# Sequence edits and predicted binding of an antibody Fv to a NusB/RsmB/TIM44 domain-containing protein

The target is a bacterial NusB/RsmB/TIM44 domain-containing protein.

Target sequence: MLPIKKFKDALLEMYEAEARGEMKILMNSENELIKTFLENREKIDKLISETLGRKLDSIIPIEKCIIRISLSALILGEKLEDVIRSTKRLSQLYCSTNSHKFLIASILKIKEKIENP

Starting antibody, heavy-chain and light-chain variable domains, each numbered sequentially: VH: EVQLQESGPSLVKPSQTLSLTCSVTGDSINNHAWSWIRKFPGNKLEYMGYIFSPEDTEYHPSLKSRISITRDTSKNQHYLQLSSVTTEDTATYYCANGPLQYWGEGTLVTVSA VL: DIVLTQSPATLSVTPGDSVSLSCRASQSVSFLLHWYQQKSHESPRLLIKYASTLESGIPSRFSGSGSGTDFTLSINSVETEDFGMYFCQQMRSDPWTFGGGTKLEIK

Structure prediction before any mutation:
């Protein structure tokens, strides 16, 4: 089980890259979640946009980063219940009221799509 | 709409434990992280700590030995306890949600003999 | 602890003036800096989140800029209801910290 600090650090690194428009700064990251995201970026981002029926640019940046990190944790083999717990914690610290409901629903919908190809 | 209200004693004697309640309406406390902040005389703000659902907490290092943040889901309330208070703990105490978007009205607590 | 230094401590202006308030961090906080207003006898009010995003319901005369260590809150054409305290706050590193504040007062 990855510690919450790993999720927080990954989120803050990714948010900076997103806010700068410079995703390449993540290439030097030692964080497993960031490395996993970069290795699977096209797949992850396509899953997000197709499953939610929205352009990536229409998703609030901090929320998009949480979804990316959470999906990366699932790819790394983290248990769904642990990923949901971490997703909720991140959103409760950094996002507006009720964002956790949207984020958790998004993660569950994307995981279901992955499992029923 | 989420609404927050602090309550508790306005006067506490040195060495006692300061105990405050934050009552939450408009949503379940399980849907939020909850923060406590205090404002000293002279307009200095200090972030004291937060509690996640379930029972994970993070406290300011200078307070870690004296602070406890807890919650009661059946009452939709969360609580601050600060032990061994001194006059330096005199402040207005606020509760807020995790990202400090919604704040309570604040309650002045004076620590005096 | 990340120290946030706000300057000036007090800013005296006439309504209609445009002003800038500074917040400088002792180390990078990336874009994780927020601005609050606190009027006398009121709770703090979130104005700007993530350095530059205006909170819903906040007048457009407020704006924020900066990243890393150097941040600015700007108020275009100050109105009488804008007088009060302004605080910056960082969420990049635990413990989360506030700046010392800038008092905006009528000249």
């Amino acid at each position: 089980m990855l510690p919450i600090k790993k999720f927080k650090d990954a989120l803050l690194e990714m948010y900076e890259a997103e806010a700068r428009g410079e995703m390449k700064i993540l290439m030097n990251s030692e964080n497993e979640l960031i490395k996993t995201f970069l290795e699977n970026r096209e797949k992850i981002d396509k899953l997000i946009s197709e499953t939610l029926g929205r352009k990536l640019d229409s998703i609030i940046p901090i929320e998009k980063c949480i979804i990316r990190i959470s999906l990366s944790a699932l790819i790394l083999g983290e248990k769904l219940e642990d990923v949901i717990r971490s997703t909720k914690r991140l959103s409760q610290l950094y996002c507006s009221t009720n964002s956790h409901k949207f984020l958790i629903a998004s993660i569950l919908k994307i995981k279901e799509k992955i499992e029923n190809p | 709409e989420v609404q927050l209200q602090e309550s508790g004693p306005s006067l506490v004697k040195p060495s006692q434990t300061l105990s405050l309640t934050c009552s939450v309406t408009g949503d379940s406390i399980n849907n939020h992280a909850w923060s406590w902040i205090r404002k000293f005389p002279g307009n200095k703000l200090e972030y004291m700590g937060y509690i996640f659902s379930p029972e994970d907490t993070e406290y300011h290092p200078s307070l870690k030995s004296r602070i406890s943040i807890t919650r009661d889901t059946s009452k939709n309330q969360h609580y601050l306890q600060l032990s061994s208070v001194t006059t330096e703990d005199t402040a207005t105490y606020y509760c807020a949600n995790g990202p400090l978007q919604y704040w309570g009205e604040g309650t002045l607590v004076t620590v005096s003999a | 602890d990340i120290v946030l230094t706000q300057s000036p401590a007090t800013l005296s202006v006439t309504p209609g003036d445009s002003v800038s308030l500074s917040c400088r961090a002792s180390q990078s906080v990336s874009f994780l800096l927020h601005w609050y207003q606190q009027k006398s006898h009121e709770s703090p009010r979130l104005l700007i989140k993530y350095a530059s995003t205006l909170e819903s319901g906040i007048p457009s005369r407020f704006s924020g800029s900066g990243s890393g260590t150097d941040f600015t809150l700007s108020i275009n054409s100050v109105e009488t209801e804008d007088f009060g305290m302004y605080f910056c706050q960082q969420m990049r590193s635990d413990p989360w910290t506030f700046g010392g504040g800038t008092k905006l007062e009528i000249k």

All structures and binding outcomes described here were computed by models; none was measured.

## Round 1

The edit was light-chain Phe31→Pro, in CDR-L1. In the starting antibody, which served as the first template, Phe31 rested against target Ala19 and Arg20.

The edit is predicted to be helpful, and it was carried into the template. Pro31 lay against target Tyr15, Glu16 and Ala19, and light-chain Ser28 gained a hydrogen bond to Glu16. Two contacts disappeared: the heavy-chain Asn30 backbone hydrogen bond to Lys88 and the packing of light-chain Ser30 on Glu16. A compact, nonpolar side chain probably suits this helical surface better than a large aromatic ring.

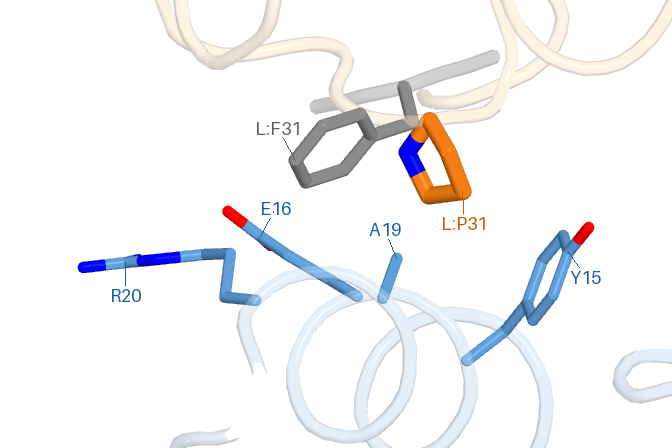
Light-chain Phe31→Pro, with the old side chain in gray, the new one in orange and target residues Tyr15, Glu16, Ala19 and Arg20 in blue. Only one of the repeated predictions is pictured each time, with dashes for its possible hydrogen bonds; the discussion ignores those that don't recur across predictions.

## Round 2

Three edits were made together: heavy-chain His32→Ser in CDR-H1 + light-chain Leu32→Ile in CDR-L1 + light-chain Arg92→Lys in CDR-L3. In the template, His32 packed against target Thr97, Leu32 against Leu12 and Tyr15, and Arg92 against Leu12 while forming a salt bridge with Glu16.

The predicted effect of the set was negative, and the template stayed as it was. Ile32 and Lys92 kept the contacts of the residues they replaced. Ser32 lost Thr97 and only grazed Gln92, and the light-chain Ser28 hydrogen bond to Glu16 disappeared. The smaller serine, with less surface to offer, may account for part of the loss, but the three edits were not separated.

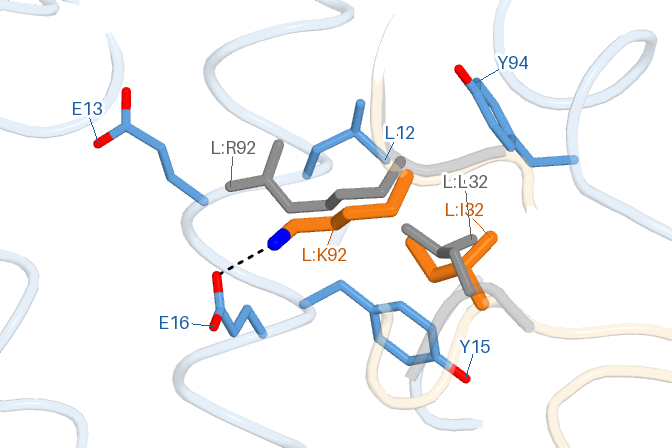
Light-chain Leu32→Ile and Arg92→Lys, with target residues Leu12, Glu13, Tyr15, Glu16 and Tyr94.

## Round 3

This round combined heavy-chain Phe52→Gln in CDR-H2 + heavy-chain Gly98→Lys in CDR-H3 + light-chain Tyr50→Trp in CDR-L2. Phe52 had packed against target Lys88, Arg89 and Gln92, while Gly98 lay at the edge of Gln92 and Leu93. Tyr50 had packed on Tyr15 and Ile62, and its side chain had hydrogen-bonded to the backbone of Tyr94.

The set is predicted to be strongly harmful, and the template was kept. The model did not settle on a reliable placement for the edited antibody, so its new contacts cannot be read. One possible factor is the long, positively charged Lys98 replacing a glycine near Lys88 and Arg89, though any of the three edits could be responsible.

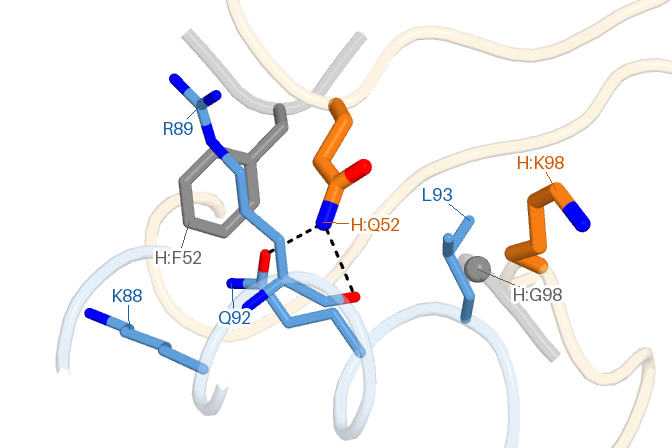
Heavy-chain Phe52→Gln and Gly98→Lys, with target residues Lys88, Arg89, Gln92 and Leu93.

## Round 4

The edit was light-chain Leu32→Phe, in CDR-L1. Leu32 packed against target Leu12 and Tyr15.

The predicted effect was positive, and Phe32 entered the template. It kept both contacts and added Tyr94, although the light-chain Ser28 hydrogen bond to Glu16 was lost. The likely reason is the broader aromatic surface, which reaches one more aromatic residue on the target.

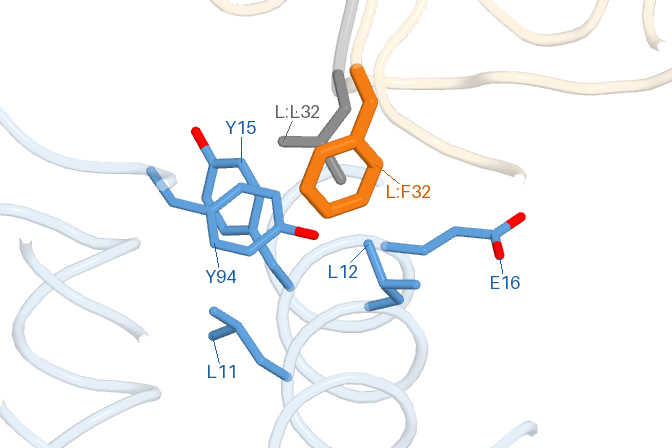
Light-chain Leu32→Phe, with target residues Leu11, Leu12, Tyr15, Glu16 and Tyr94.

## Round 5

Heavy-chain Gln101→Glu, in CDR-H3, was made alone. Gln101 only grazed target Ser96 and Thr97, in the loop that follows the main binding helix.

The edit is predicted to be harmless, with no clear change in either direction, and the template was left alone. Glu101 packed against Ser96 and hydrogen-bonded to both the side chain and the backbone of Thr97. The contacts do not explain why these additions brought no predicted gain.

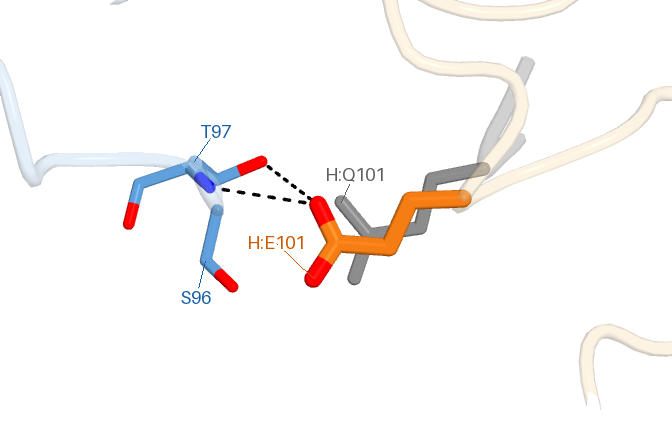
Heavy-chain Gln101→Glu, with target residues Ser96 and Thr97.

## Round 6

The edit was heavy-chain Ala33→Gly, in CDR-H1. Ala33 packed against target Gln92.

It is predicted to be harmful, and Ala33 was retained. Gly33 did no more than graze Gln92. The missing methyl group probably cost a small but useful patch of packing.

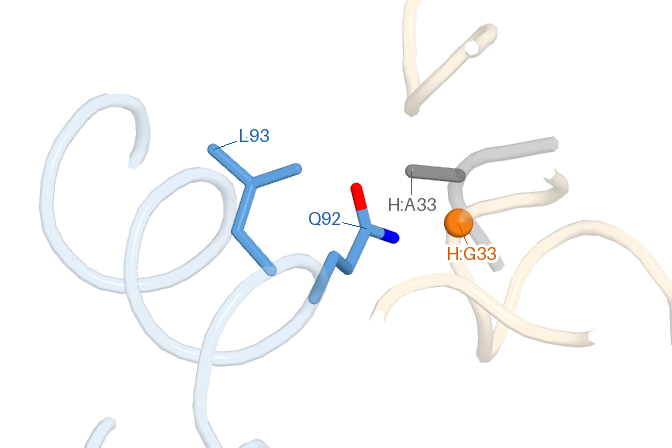
Heavy-chain Ala33→Gly, with target residues Gln92 and Leu93.

## Round 7

Three edits were combined: heavy-chain Tyr50→Lys and Ser53→Thr, both in CDR-H2, + light-chain Phe32→Tyr in CDR-L1. In the template, Tyr50 packed on target Leu93, Ser53 grazed Arg89, and Phe32 lay against Leu12, Tyr15 and Tyr94.

The predicted effect was negative, and none of the three was carried forward. Lys50 still packed on Leu93 but sat close to target Lys8, and Thr53 made only light contact with Lys88, Arg89 and Gln92. Light-chain Tyr32 lost Tyr94 while hydrogen-bonding to the backbone of Leu11 and Leu12. Elsewhere, heavy-chain Glu58 gained a salt bridge with Lys8, and light-chain Arg92 lost its own with Glu16. Repulsion between Lys50 and Lys8 is a plausible contributor, but this round did not isolate it.

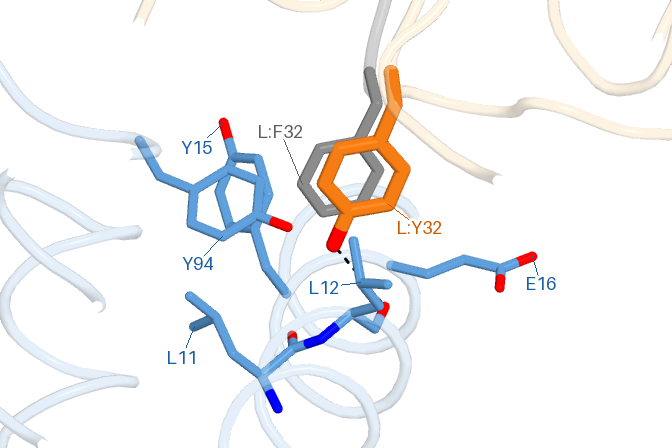
Light-chain Phe32→Tyr, with target residues Leu11, Leu12, Tyr15, Glu16 and Tyr94.

## Round 8

The edit was light-chain Tyr50→Gly, in CDR-L2. Tyr50 packed on target Tyr15, and its side chain hydrogen-bonded to the backbone of Tyr94.

The edit is predicted to be very harmful, and the template kept its tyrosine. Gly50 held no lasting contact with the target. Losing the aromatic ring and the hydroxyl together probably explains much of the drop.

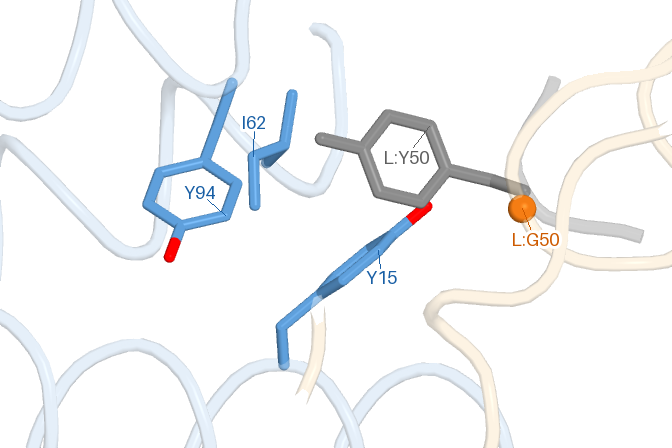
Light-chain Tyr50→Gly, with target residues Tyr15, Ile62 and Tyr94.

## Round 9

Light-chain Phe32→Tyr was now made by itself. Phe32 packed on target Leu12, Tyr15 and Tyr94.

The predicted effect was close to nil, so the edit counts as harmless, and Phe32 remained in the template. Tyr32 kept Leu12 and Tyr15, gave up Tyr94, and hydrogen-bonded to the backbone of Leu11, Leu12 and Glu16; light-chain Tyr50 also gained packing on Ile62. The new polar contacts may have offset the lost aromatic one. The loss in Round 7 therefore more likely came from the heavy-chain edits, or from the combination.

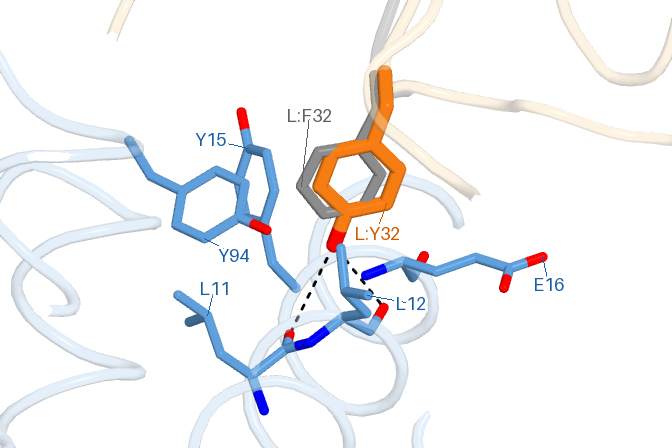
Light-chain Phe32→Tyr as a single edit, with target residues Leu11, Leu12, Tyr15, Glu16 and Tyr94.

## Round 10

The edit was heavy-chain Gln101→Asn, in CDR-H3. Gln101 touched target Ser96 and Thr97 only lightly.

It is predicted to be harmless, with no real change, and the template was not altered. The shorter Asn101 kept no steady contact. Gln101's light touch was probably contributing little.

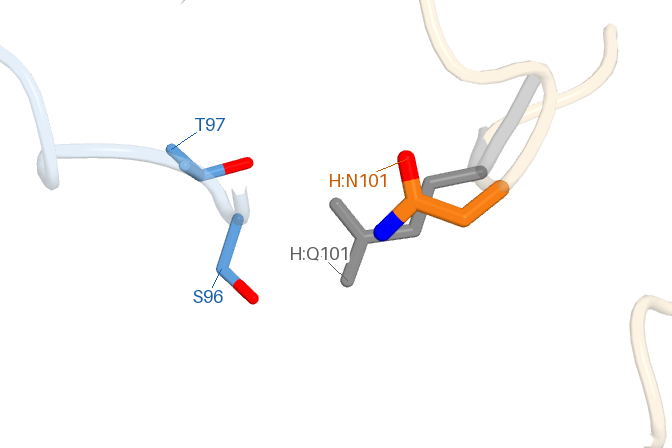
Heavy-chain Gln101→Asn, with target residues Ser96 and Thr97.

## Round 11

Heavy-chain Ser53→Gly, in CDR-H2, was tried alone. The Ser53 side chain grazed target Arg89.

The prediction showed essentially no effect, and Ser53 stayed in the template. Gly53 made no steady contact, which suggests that the small serine side chain had added little.

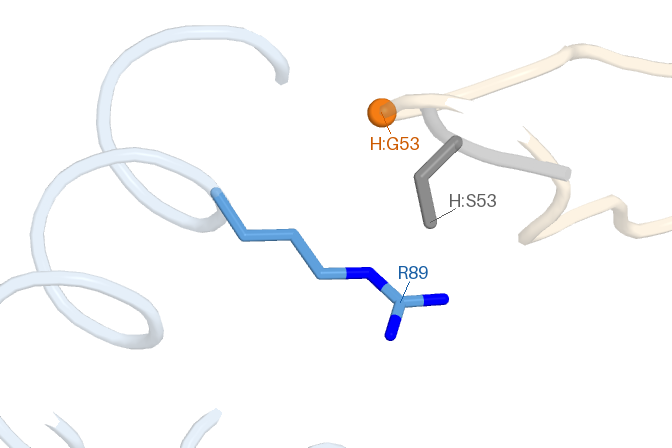
Heavy-chain Ser53→Gly, with target residue Arg89.

## Round 12

Three light-chain edits were made together: Pro31→Glu + Phe32→Ile, both in CDR-L1, + Tyr50→Arg in CDR-L2. Pro31 packed on target Tyr15, Glu16 and Ala19; Phe32 on Leu12, Tyr15 and Tyr94; and Tyr50 on Tyr15, with a side-chain hydrogen bond to the backbone of Tyr94.

The set is predicted to be harmful, and the template was unchanged. Glu31 kept only Ala19, and Ile32 lost Tyr94. Arg50 held Tyr15 and the hydrogen bond and added Ile62. Light-chain Ser30 gained packing on Glu16, and the Met91 backbone a hydrogen bond to Tyr94, but heavy-chain Ala33 lost Gln92 and light-chain Arg92 lost its salt bridge with Glu16. Reduced nonpolar contact in CDR-L1 is a likely factor, though no single edit can be blamed.

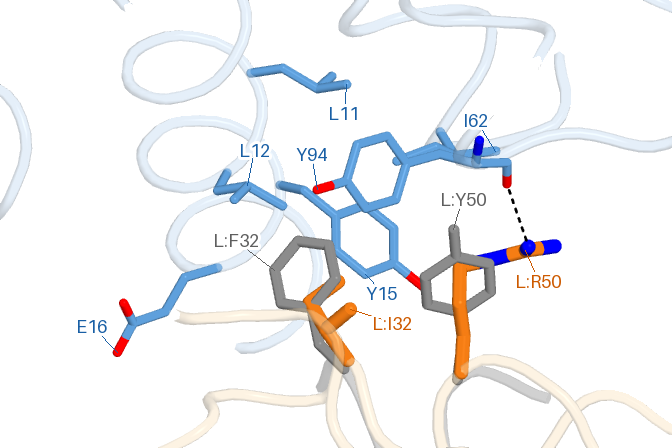
Light-chain Phe32→Ile and Tyr50→Arg, with target residues Leu11, Leu12, Tyr15, Glu16, Ile62 and Tyr94.

## Round 13

Three heavy-chain edits were combined: His32→Asn in CDR-H1 + Phe52→Thr in CDR-H2 + Gln101→Glu in CDR-H3. His32 packed on target Thr97, Phe52 packed on Arg89, and Gln101 grazed Ser96 and Thr97.

The predicted effect was positive, and all three entered the template. Asn32 only skimmed Gln92 and Thr97, Thr52 packed on Arg89 and Leu93, and Glu101 packed on and hydrogen-bonded to Ser96. Nearby, heavy-chain Pro54 reached Arg85, the Glu55 backbone hydrogen-bonded to Arg89, and light-chain Trp96 packed on Tyr94, while heavy-chain Asp56 lost its salt bridge with Arg89. The smaller Thr52 may have let CDR-H2 sit more favorably. Gln101→Glu had been neutral alone, but the other two edits were not separated.

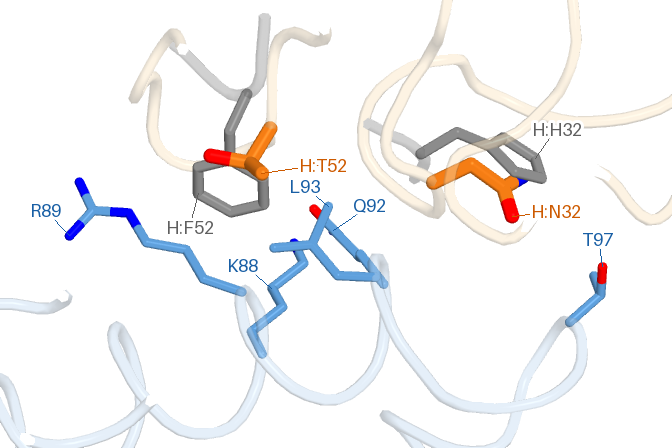
Heavy-chain His32→Asn and Phe52→Thr, with target residues Lys88, Arg89, Gln92, Leu93 and Thr97.

## Round 14

This round joined heavy-chain Gly98→Phe in CDR-H3 + light-chain Ser30→Asp and Phe32→Tyr, both in CDR-L1. Gly98 lay at the edge of target Gln92 and Leu93, Ser30 grazed Glu16, and Phe32 packed on Leu12, Tyr15 and Tyr94.

The set is predicted to be strongly harmful, and the template was kept. No dependable placement emerged, so the new contacts are unknown. Phe32→Tyr was harmless alone in an earlier template, which shifts suspicion to the bulky Phe98 and to Asp30, a negative charge near Glu16.

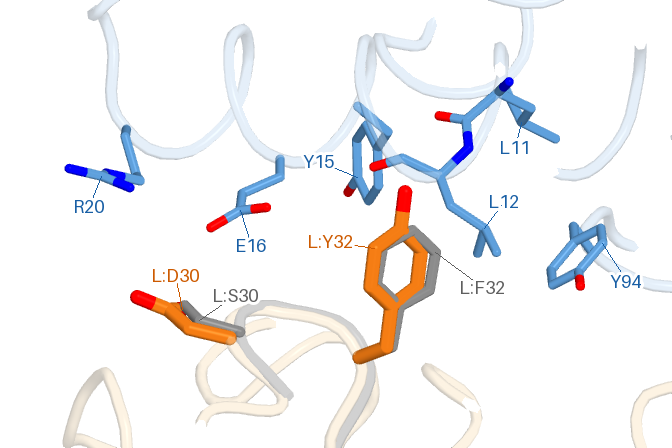
Light-chain Ser30→Asp and Phe32→Tyr, laid onto the earlier design's pose, with target residues Leu11, Leu12, Tyr15, Glu16, Arg20 and Tyr94.

## Round 15

The edits were heavy-chain Thr52→Leu in CDR-H2 + light-chain Pro31→Phe and Phe32→Ser, both in CDR-L1. Thr52 packed on target Arg89 and Leu93, Pro31 on Tyr15, Glu16 and Ala19, and Phe32 on Leu12, Tyr15 and Tyr94.

The predicted effect was strongly negative, and the template stood. Leu52 added Gln92 and Phe31 added Arg20, but Ser32 only brushed Leu12. Heavy-chain Ser53 and Pro54 lost their backbone hydrogen bonds to Gln92 and Arg89, and Pro54 also left Arg85. Other contacts appeared: heavy-chain Asp56 formed a salt bridge with Arg89, and light-chain Ser30 and Tyr50 packed on Glu16 and Ile62. Replacing an aromatic ring with a small polar side chain at light-chain 32 is a likely contributor, though the edits were not tested apart.

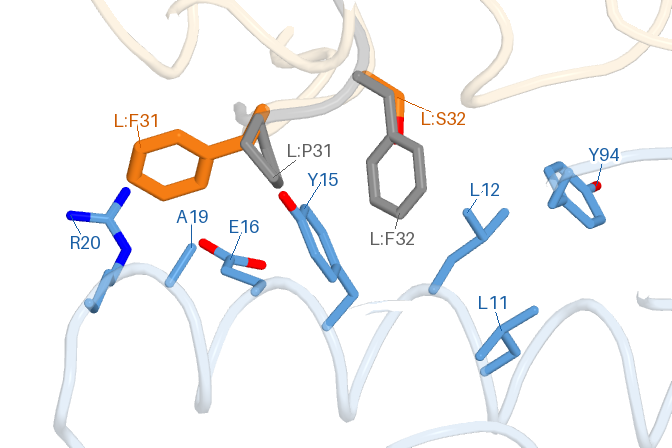
Light-chain Pro31→Phe and Phe32→Ser, with target residues Leu11, Leu12, Tyr15, Glu16, Ala19, Arg20 and Tyr94.

## Final design

The best design overall was the template set in Round 13. It is predicted to bind far better than the starting antibody, and its modelled interface is confident. It differs by heavy-chain Asn32, Thr52 and Glu101 and light-chain Pro31 and Phe32.

Final sequence, heavy-chain and light-chain variable domains: VH: EVQLQESGPSLVKPSQTLSLTCSVTGDSINNNAWSWIRKFPGNKLEYMGYITSPEDTEYHPSLKSRISITRDTSKNQHYLQLSSVTTEDTATYYCANGPLEYWGEGTLVTVSA VL: DIVLTQSPATLSVTPGDSVSLSCRASQSVSPFLHWYQQKSHESPRLLIKYASTLESGIPSRFSGSGSGTDFTLSINSVETEDFGMYFCQQMRSDPWTFGGGTKLEIK

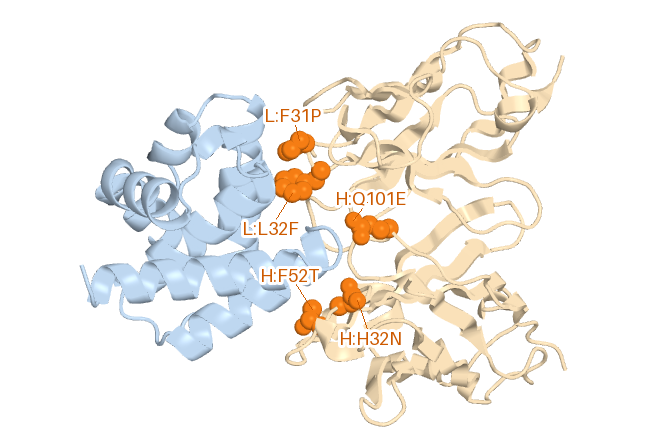
The whole final complex, with the target in pale blue, the antibody in pale orange and the side chains that differ from the start as orange spheres.

## What this target wants from a binder

The predictions favor a light chain that covers target Leu12, Tyr15 and Tyr94 with aromatic side chains. Light-chain 50 should stay tyrosine: glycine alone was predicted to be very harmful, and tryptophan and arginine appeared only in sets that lost. Light-chain 32 favors phenylalanine over leucine, with tyrosine about equal; isoleucine and serine fared poorly, but only alongside other edits. At light-chain 31, compact proline was preferred to phenylalanine, and glutamate, near target Glu16, appeared only in a losing set.

On the heavy chain, Ala33 is worth keeping for its packing on Gln92. Tyr50 meets Leu93 and, in the final model, hydrogen-bonds to Lys8; a lysine there risks repulsion, though it was never tested alone. Thr52 belongs to the best design, but its separate value is unproven. Positions 53 and 101 tolerated the single changes tried. Gly98 is best left small as a precaution, since both sets that replaced it lost any reliable placement.

Charge should complement the target: light-chain Asp94, never varied, forms a salt bridge with Lys8 in the final model. New negative charge near Glu16, or positive charge near Lys8, Lys88 and Arg89, is best avoided, a caution drawn from combined edits rather than isolated ones.